Interviewer: A methionine on one of the target's helices lies against the starting design, a 91-residue minibinder. The target is the pentacotripeptide-repeat region of a PRORP domain-containing protein from Brassicaceae.

Target: MGEDGVATDSGPYNSLLRAHFRDGDLARSGKLIEEMKSYGCSADASTINIVMDMLSDGRLNKSFLDMLS

Starting binder: SKSKKEIKSEILREAAKFLVDNDPETVEKEKEDFIKKLVKKYPDAKGLVGIFTKALKEVPAEKLGILFYFIAILEGDPEAVKLAKKAIKKQ

Here is the predicted structure of the unmutated complex.
């Protein structure tokens, strides 16, 4: 049961995030992050590793953050 | 007792403030001491400390603000968001 106060599993979102970053689709990646936030998903270790990979690849940068602001 | 989410927010705020208080060169120089403090302060949160330790070691100081901003957004922690934005602006 998905009651309030229980963290929503981020596993399915992590898989989609990774796939969209491989495809270079930063717009869909940003949309997924907002969906995770709206559902109360907490960032887990896998999420943080995905974001670190994005930074390493240069796909996540200051310009991208300005677009999300 | 504190939840995993609350501890994550605390570590995130401390890490973001570390970036706010120090330029990137100082962050690179002092990050091992900062990591040591996290380990000591949160002995029961090894997994969380471990991922922040990995981030501090592997992500260049000038990009750590970006990483912490995304974590803060997902955690829904407005104070962490503020600190991370300030760190990004400094870089």
């Amino acid at each position: 049961m998905g009651e309030d106060g229980v963290a929503t599993d981020s596993g399915p979102y992590n898989s989609l995030l990774r796939a969209h970053f491989r495809d270079g689709d930063l717009a869909r990646s940003g949309k997924l992050i907002e969906e995770m936030k709206s559902y109360g998903c907490s960032a887990d270790a896998s999420t943080i590793n995905i974001v670190m990979d994005m930074l390493s690849d240069g796909r996540l940068n200051k310009s991208f953050l300005d677009m999300l602001s | 007792s504190k939840s995993k989410k609350e501890i994550k927010s605390e570590i995130l705020r401390e890490a973001a403030k570390f970036l706010v208080d120090n330029d990137p060169e100082t962050v690179e120089k002092e990050k091992e001491d900062f990591i040591k403090k996290l380990v000591k302060k949160y002995p029961d949160a090894k997994g969380l400390v471990g991922i922040f330790t990995k981030a501090l070691k592997e992500v260049p100081a000038e990009k750590l603000g970006i990483l912490f901003y995304f974590i803060a957004i997902l955690e829904g922690d407005p104070e962490a968001v503020k600190l991370a934005k300030k760190a990004i602006k400094k870089q």

Designer: Every structure and binding effect here, however plausible, is computed rather than measured. Each variant changes the template, meaning the best binder so far.

Interviewer: Binder K8 hydrogen-bonds to target S42 and A43, I51 touches target A45 and I48, F70 fills a hydrophobic patch, and I73 meets target K37. Would K8Y+I51F+F70R+I73F help or hurt?

Designer: Hurt badly, by prediction, with no reliable placement on the target. Burying arginine's charge is a likely cause, though the changes aren't separated.

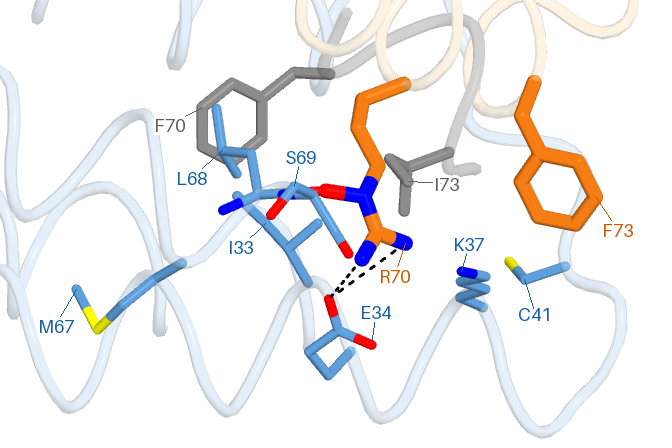
F70R and I73F near target I33, K37 and L68, with old side chains gray, new ones orange and target residues blue. Throughout, dashed lines are the polar contacts of just the one model drawn; the discussion ignores those that don't recur across predictions.

Interviewer: Binder L74 rests against target I33, M36 and A43. What is the expected effect of trimming it along with binder I51, in I51V+L74A?

Designer: Diminished binding is expected, and the pose is uncertain. Alanine probably leaves leucine's space unfilled.

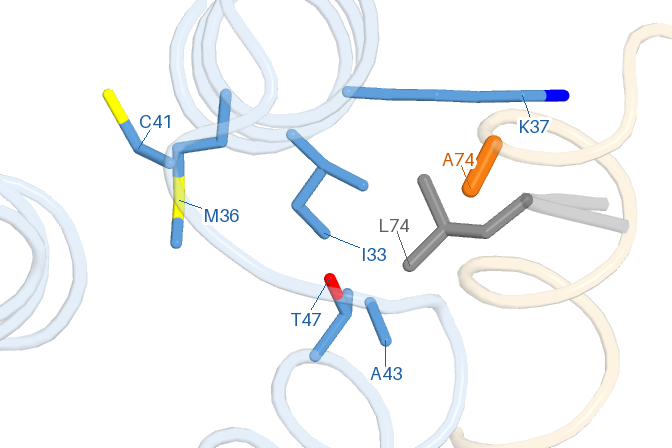
L74A beside target I33, M36 and A43.

Interviewer: Binder K54 and V59 touch that methionine, target M52, while binder K63 bonds to target L55's backbone. Does K54I+V59L+K63M+F70Q reduce affinity?

Designer: Yes, predicted affinity falls sharply, and no dependable pose emerges. Glutamine may be too polar for the patch binder F70 covers, which includes target V51, F64 and L65.

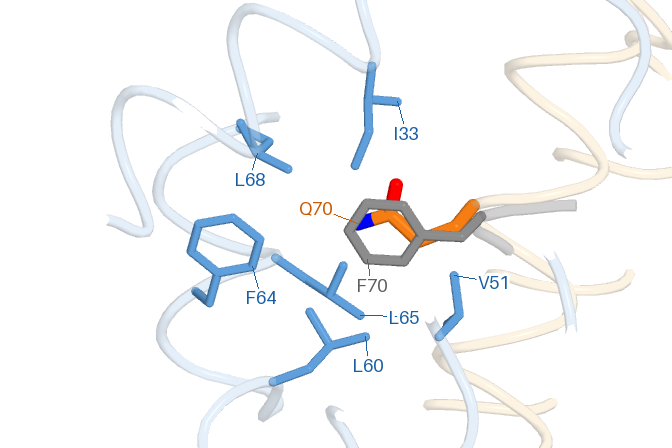
F70Q overlaid on the template's pose, among target V51, F64, L65 and L68.

Interviewer: Binder A55 grazes target M52, and binder I73 leans on target K37. Is A55I+I73D a weaker or stronger partner?

Designer: Much weaker, the prediction suggests. Aspartate might seem suited to a nearby lysine, but without a trustworthy pose, contacts can't explain the loss.

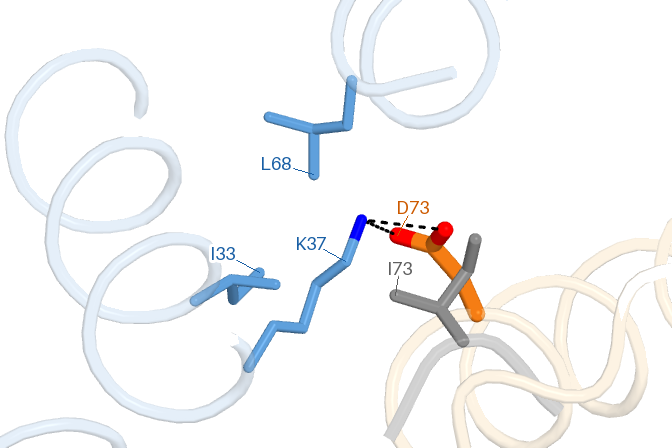
I73D near target I33, K37 and L68.

Interviewer: Would V20L+I51V+I73Q+E75T help or hurt? Binder V20 has no lasting target contact, while binder E75 hydrogen-bonds to target S42.

Designer: It is predicted to hurt, leaving the placement unclear. Losing that bond or some hydrophobic packing could contribute.

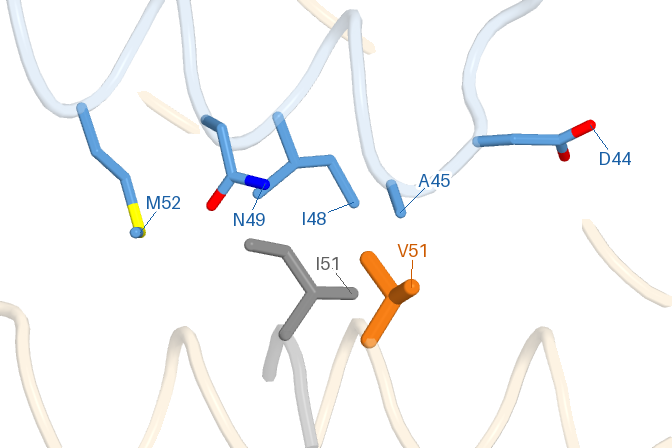
I51V beside target A45 and I48.

Interviewer: Binder I71 sits against target I48. What should we expect from A55S+I71F+I73R+E75A?

Designer: Greatly diminished predicted binding and no settled pose, so the starting design remains the template. Phenylalanine may crowd the interface, and arginine may repel target K37.

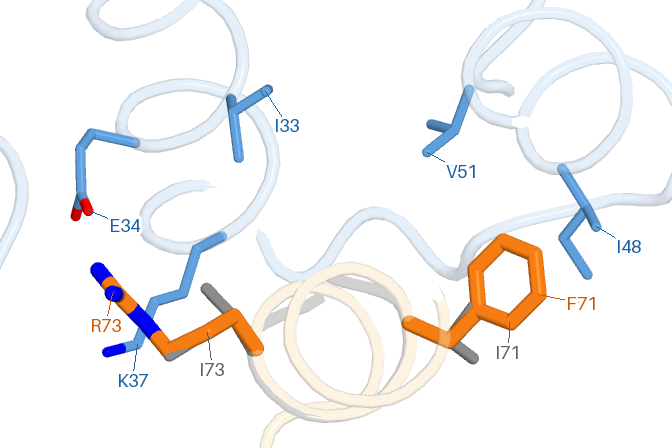
I73R and I71F overlaid on the template's pose, near target K37, I48 and V51.

Interviewer: Binder D23 is a loop residue without steady target contact, and binder I66 touches target L55, L60 and L65. Does D23S+I51T+I66E+E75N reduce affinity?

Designer: No, predicted affinity rises, and this becomes the template. Binder T51 keeps target I48, E66 lies along target L55, N61 and L65, and N75 only brushes target S42. The unchanged binder Y69 gains a hydrogen bond to target D66, so a shift in seating may be responsible.

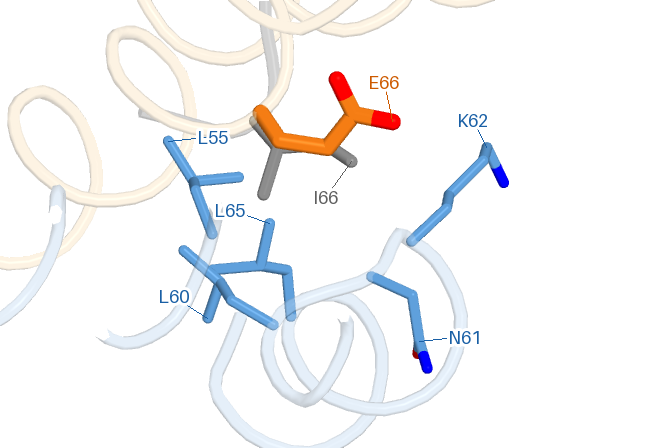
I66E near target L55, N61 and L65.

Interviewer: Now binder E58 touches target M52, L67 meets target V51, M52 and L55, and Y69 bonds to target D66 and S69. Is E58I+E66K+L67V+Y69D weaker or stronger?

Designer: Weaker, as modelled. Binder V67 keeps only target V51, and binder D69 only target L65. The shorter side chains probably give up useful reach.

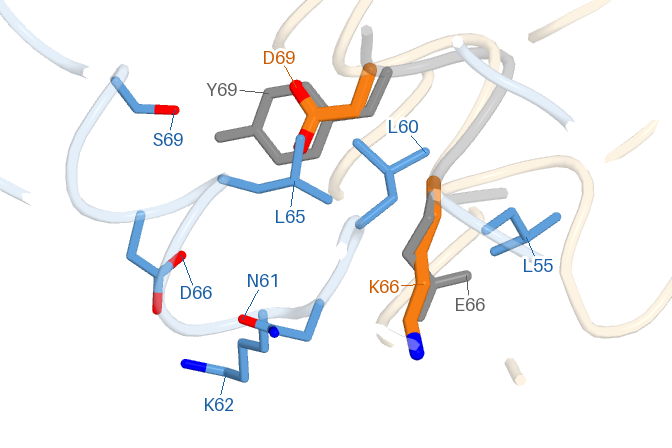
E66K and Y69D near target L55, L65, D66 and S69.

Interviewer: Binder F70 now contacts target I33, T47, V51 and L65, and binder L74 contacts target M36, K37 and A43. Would F70I+L74I help or hurt?

Designer: Help, according to the prediction, and both carry forward. Binder I70 holds target V51 and L65, I74 meets target I33, M36 and A43, and N75 gains bonds to target S42 and A43. The patch apparently accepts a hydrophobic side chain without a ring.

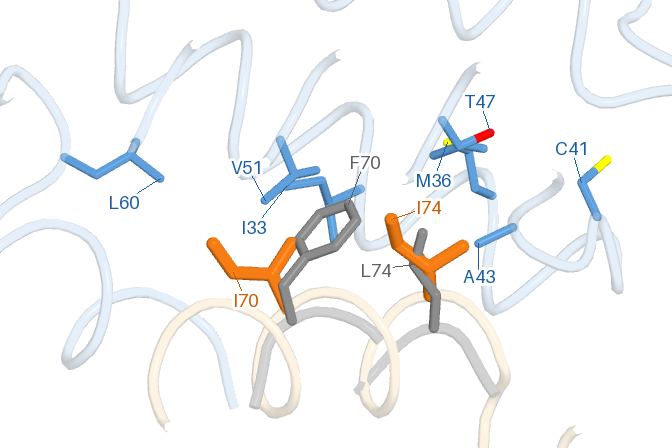
L74I and F70I among target I33, M36, A43 and V51.

Interviewer: Binder V59, in a loop, touches target M52. What is the expected effect of V59L alone?

Designer: Enhanced binding is expected, so it joins the template. Leucine keeps target M52 and reaches target S56. Its extra length seems to outweigh losses elsewhere, including binder K54's hydrogen bond to target N49.

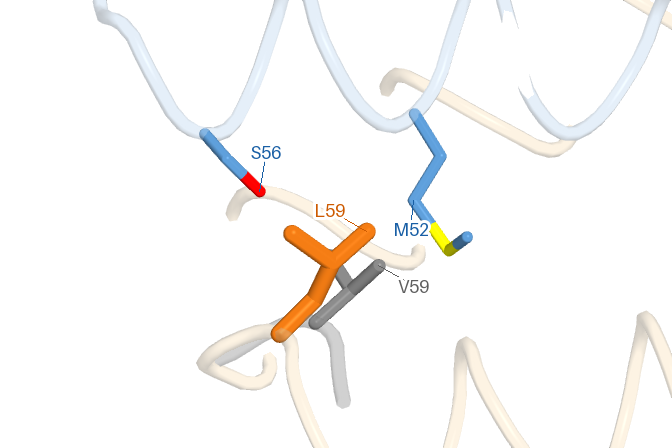
V59L beside target M52 and S56.

Interviewer: Does K8I+E66A+N75Q+K89A reduce affinity? Binder K8 and N75 both engage target S42 and A43, binder E66 touches target L55 and L65, and binder K89 has no stable partner on the target.

Designer: No, computed affinity rises, and all four stay. Binder I8 loses lysine's hydrogen bonds, but binder Q75 bonds to both target S42 and the A43 backbone, plausibly compensating. Binder A66 still touches both leucines, without putting a charge beside them.

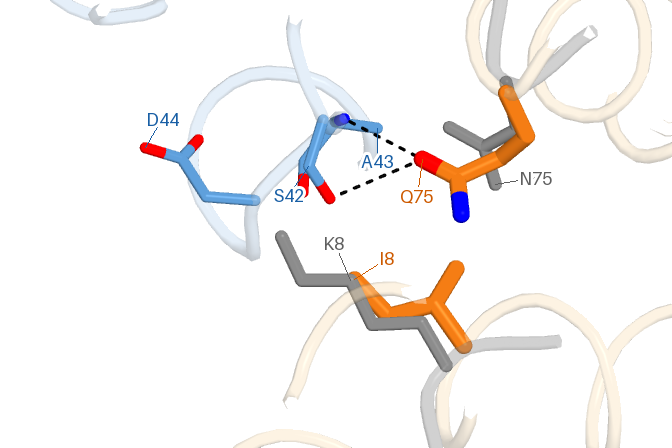
N75Q and K8I near target S42, A43 and D44.

Interviewer: Binder Y69 bonds to target L68's backbone, I73 touches that same leucine, I74 sits by target A43, and I88 grazes target L65. Is Y69L+I73V+I74M+I88M weaker or stronger?

Designer: Weaker, by prediction. Binder L69 lacks tyrosine's bond, and binder M74 trades target A43 for T47. All the replacements are hydrophobic, which suggests that greasiness alone isn't enough.

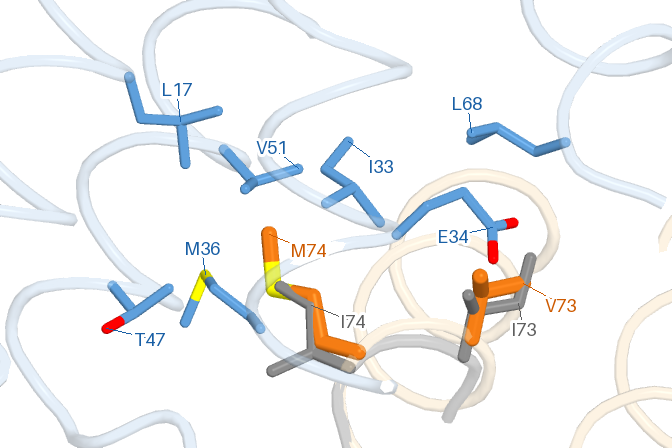
I74M and I73V near target I33, M36 and T47.

Interviewer: Binder E58 and V81 currently make no steady target contact, and binder I73 still touches target L68. Would E58K+I73T+V81K help or hurt?

Designer: It is predicted to help and becomes the template. Binder K58 lies against target M52 and forms a salt bridge with target D53, while binder T73 meets target I33. Binder K81 bonds to target S69's backbone, though near the like-charged target K37. The salt bridge is an attractive explanation, but isn't isolated.

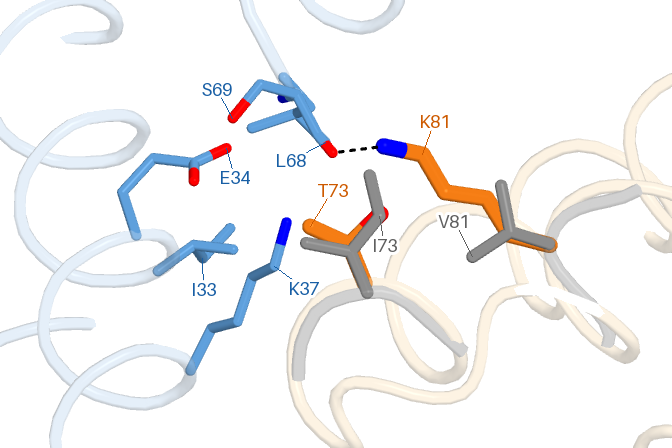
I73T and V81K near target I33, K37 and S69.

Interviewer: Binder L59 now spans target M52, L55 and S56. What should L59I do to binding?

Designer: It is expected to diminish it. Isoleucine keeps only target M52, and binder K63 loses its hold on target L55. Like valine, isoleucine branches close to the backbone, which probably suits this spot less well.

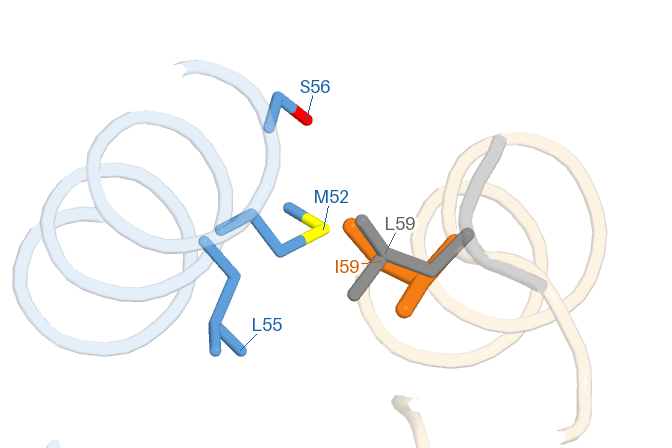
L59I beside target M52, L55 and S56.

Interviewer: Binder I71 nestles among target T47, I48 and V51. Does I71Y reduce affinity?

Designer: Yes, modelled affinity drops. Tyrosine touches target A43 and I48, while binder K5 loses target G40 and S42. The ring may be too bulky, nudging nearby contacts apart.

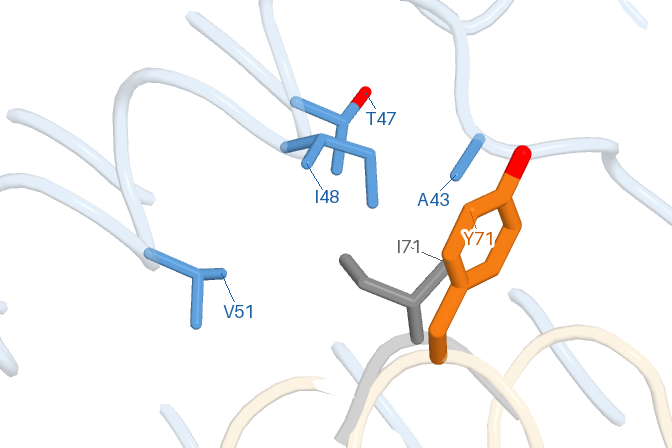
I71Y among target A43, T47, I48 and V51.

Interviewer: Binder L48 just skims target A45. Is L48V a weaker or stronger partner?

Designer: Apparently neither, in the prediction, so the template stands. Valine makes no lasting target contact, and there was probably little to lose.

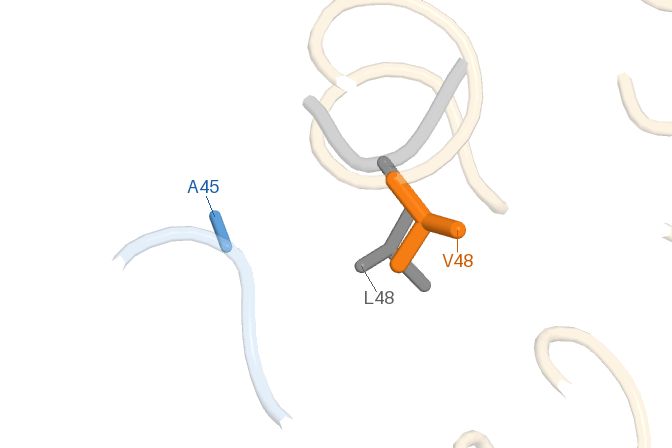
L48V near target A45.

Interviewer: Binder K63 holds target L55, Y69 covers target L65 and L68, and binder T73 and I74 share target I33. Would K63L+Y69L+T73I+I74D help or hurt?

Designer: Hurt severely, as computed, with no credible pose. Aspartate in the hydrophobic spot by target I33 and M36 is the likeliest cause, although the other changes may contribute.

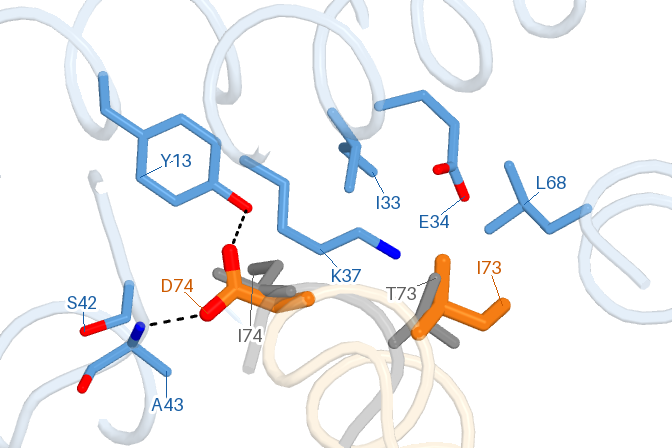
I74D and T73I near target I33, K37 and A43.

Interviewer: Binder T51 rests on target A45 and I48. What is the expected effect of T51V?

Designer: Essentially none is expected, and threonine stays. Valine has a similar shape and the same contacts, so the hydroxyl seems dispensable.

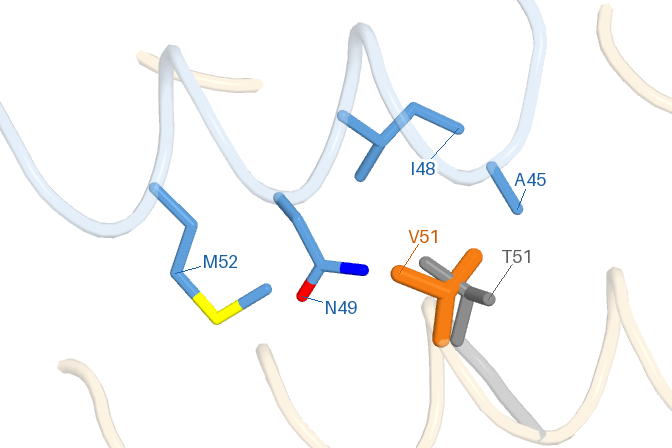
T51V beside target A45 and I48.

Interviewer: Which design comes out best overall?

Designer: The template reached with E58K+I73T+V81K, which has a confidently modelled interface and far better predicted binding than the start. Altogether it carries K8I+D23S+I51T+E58K+V59L+I66A+F70I+I73T+L74I+E75Q+V81K+K89A.

Its sequence: SKSKKEIISEILREAAKFLVDNSPETVEKEKEDFIKKLVKKYPDAKGLVGTFTKALKKLPAEKLGALFYIIATIQGDPEAKKLAKKAIAKQ

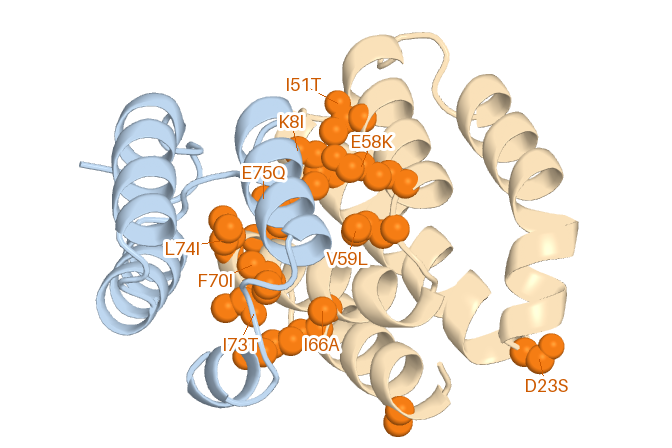
The whole final complex, with the target pale blue, the binder pale orange and side chains that differ from the start as orange spheres.

Interviewer: So what does this target want from a binder?

Designer: The predictions favor an aliphatic face on the binder's fourth helix, with L67, I70, I71 and I74 covering target I33, M36, I48, V51, L55 and L65. In the binder's preceding loop, they prefer leucine at 59 to valine or isoleucine for reaching past target M52. Binder position 51 takes threonine or valine equally well.

Around that core, the favored design has Q75 bonding to target S42 and A43, K58 pairing with target D53, K63 holding target L55's backbone, and Y69 covering target L65 and L68, though none is tested alone. The predictions disfavor an aromatic ring at binder position 71. Less certainly, because those changes come in groups, they also argue against shortening binder residues 67 and 69, a polar or charged residue at 70, and alanine or aspartate at 74.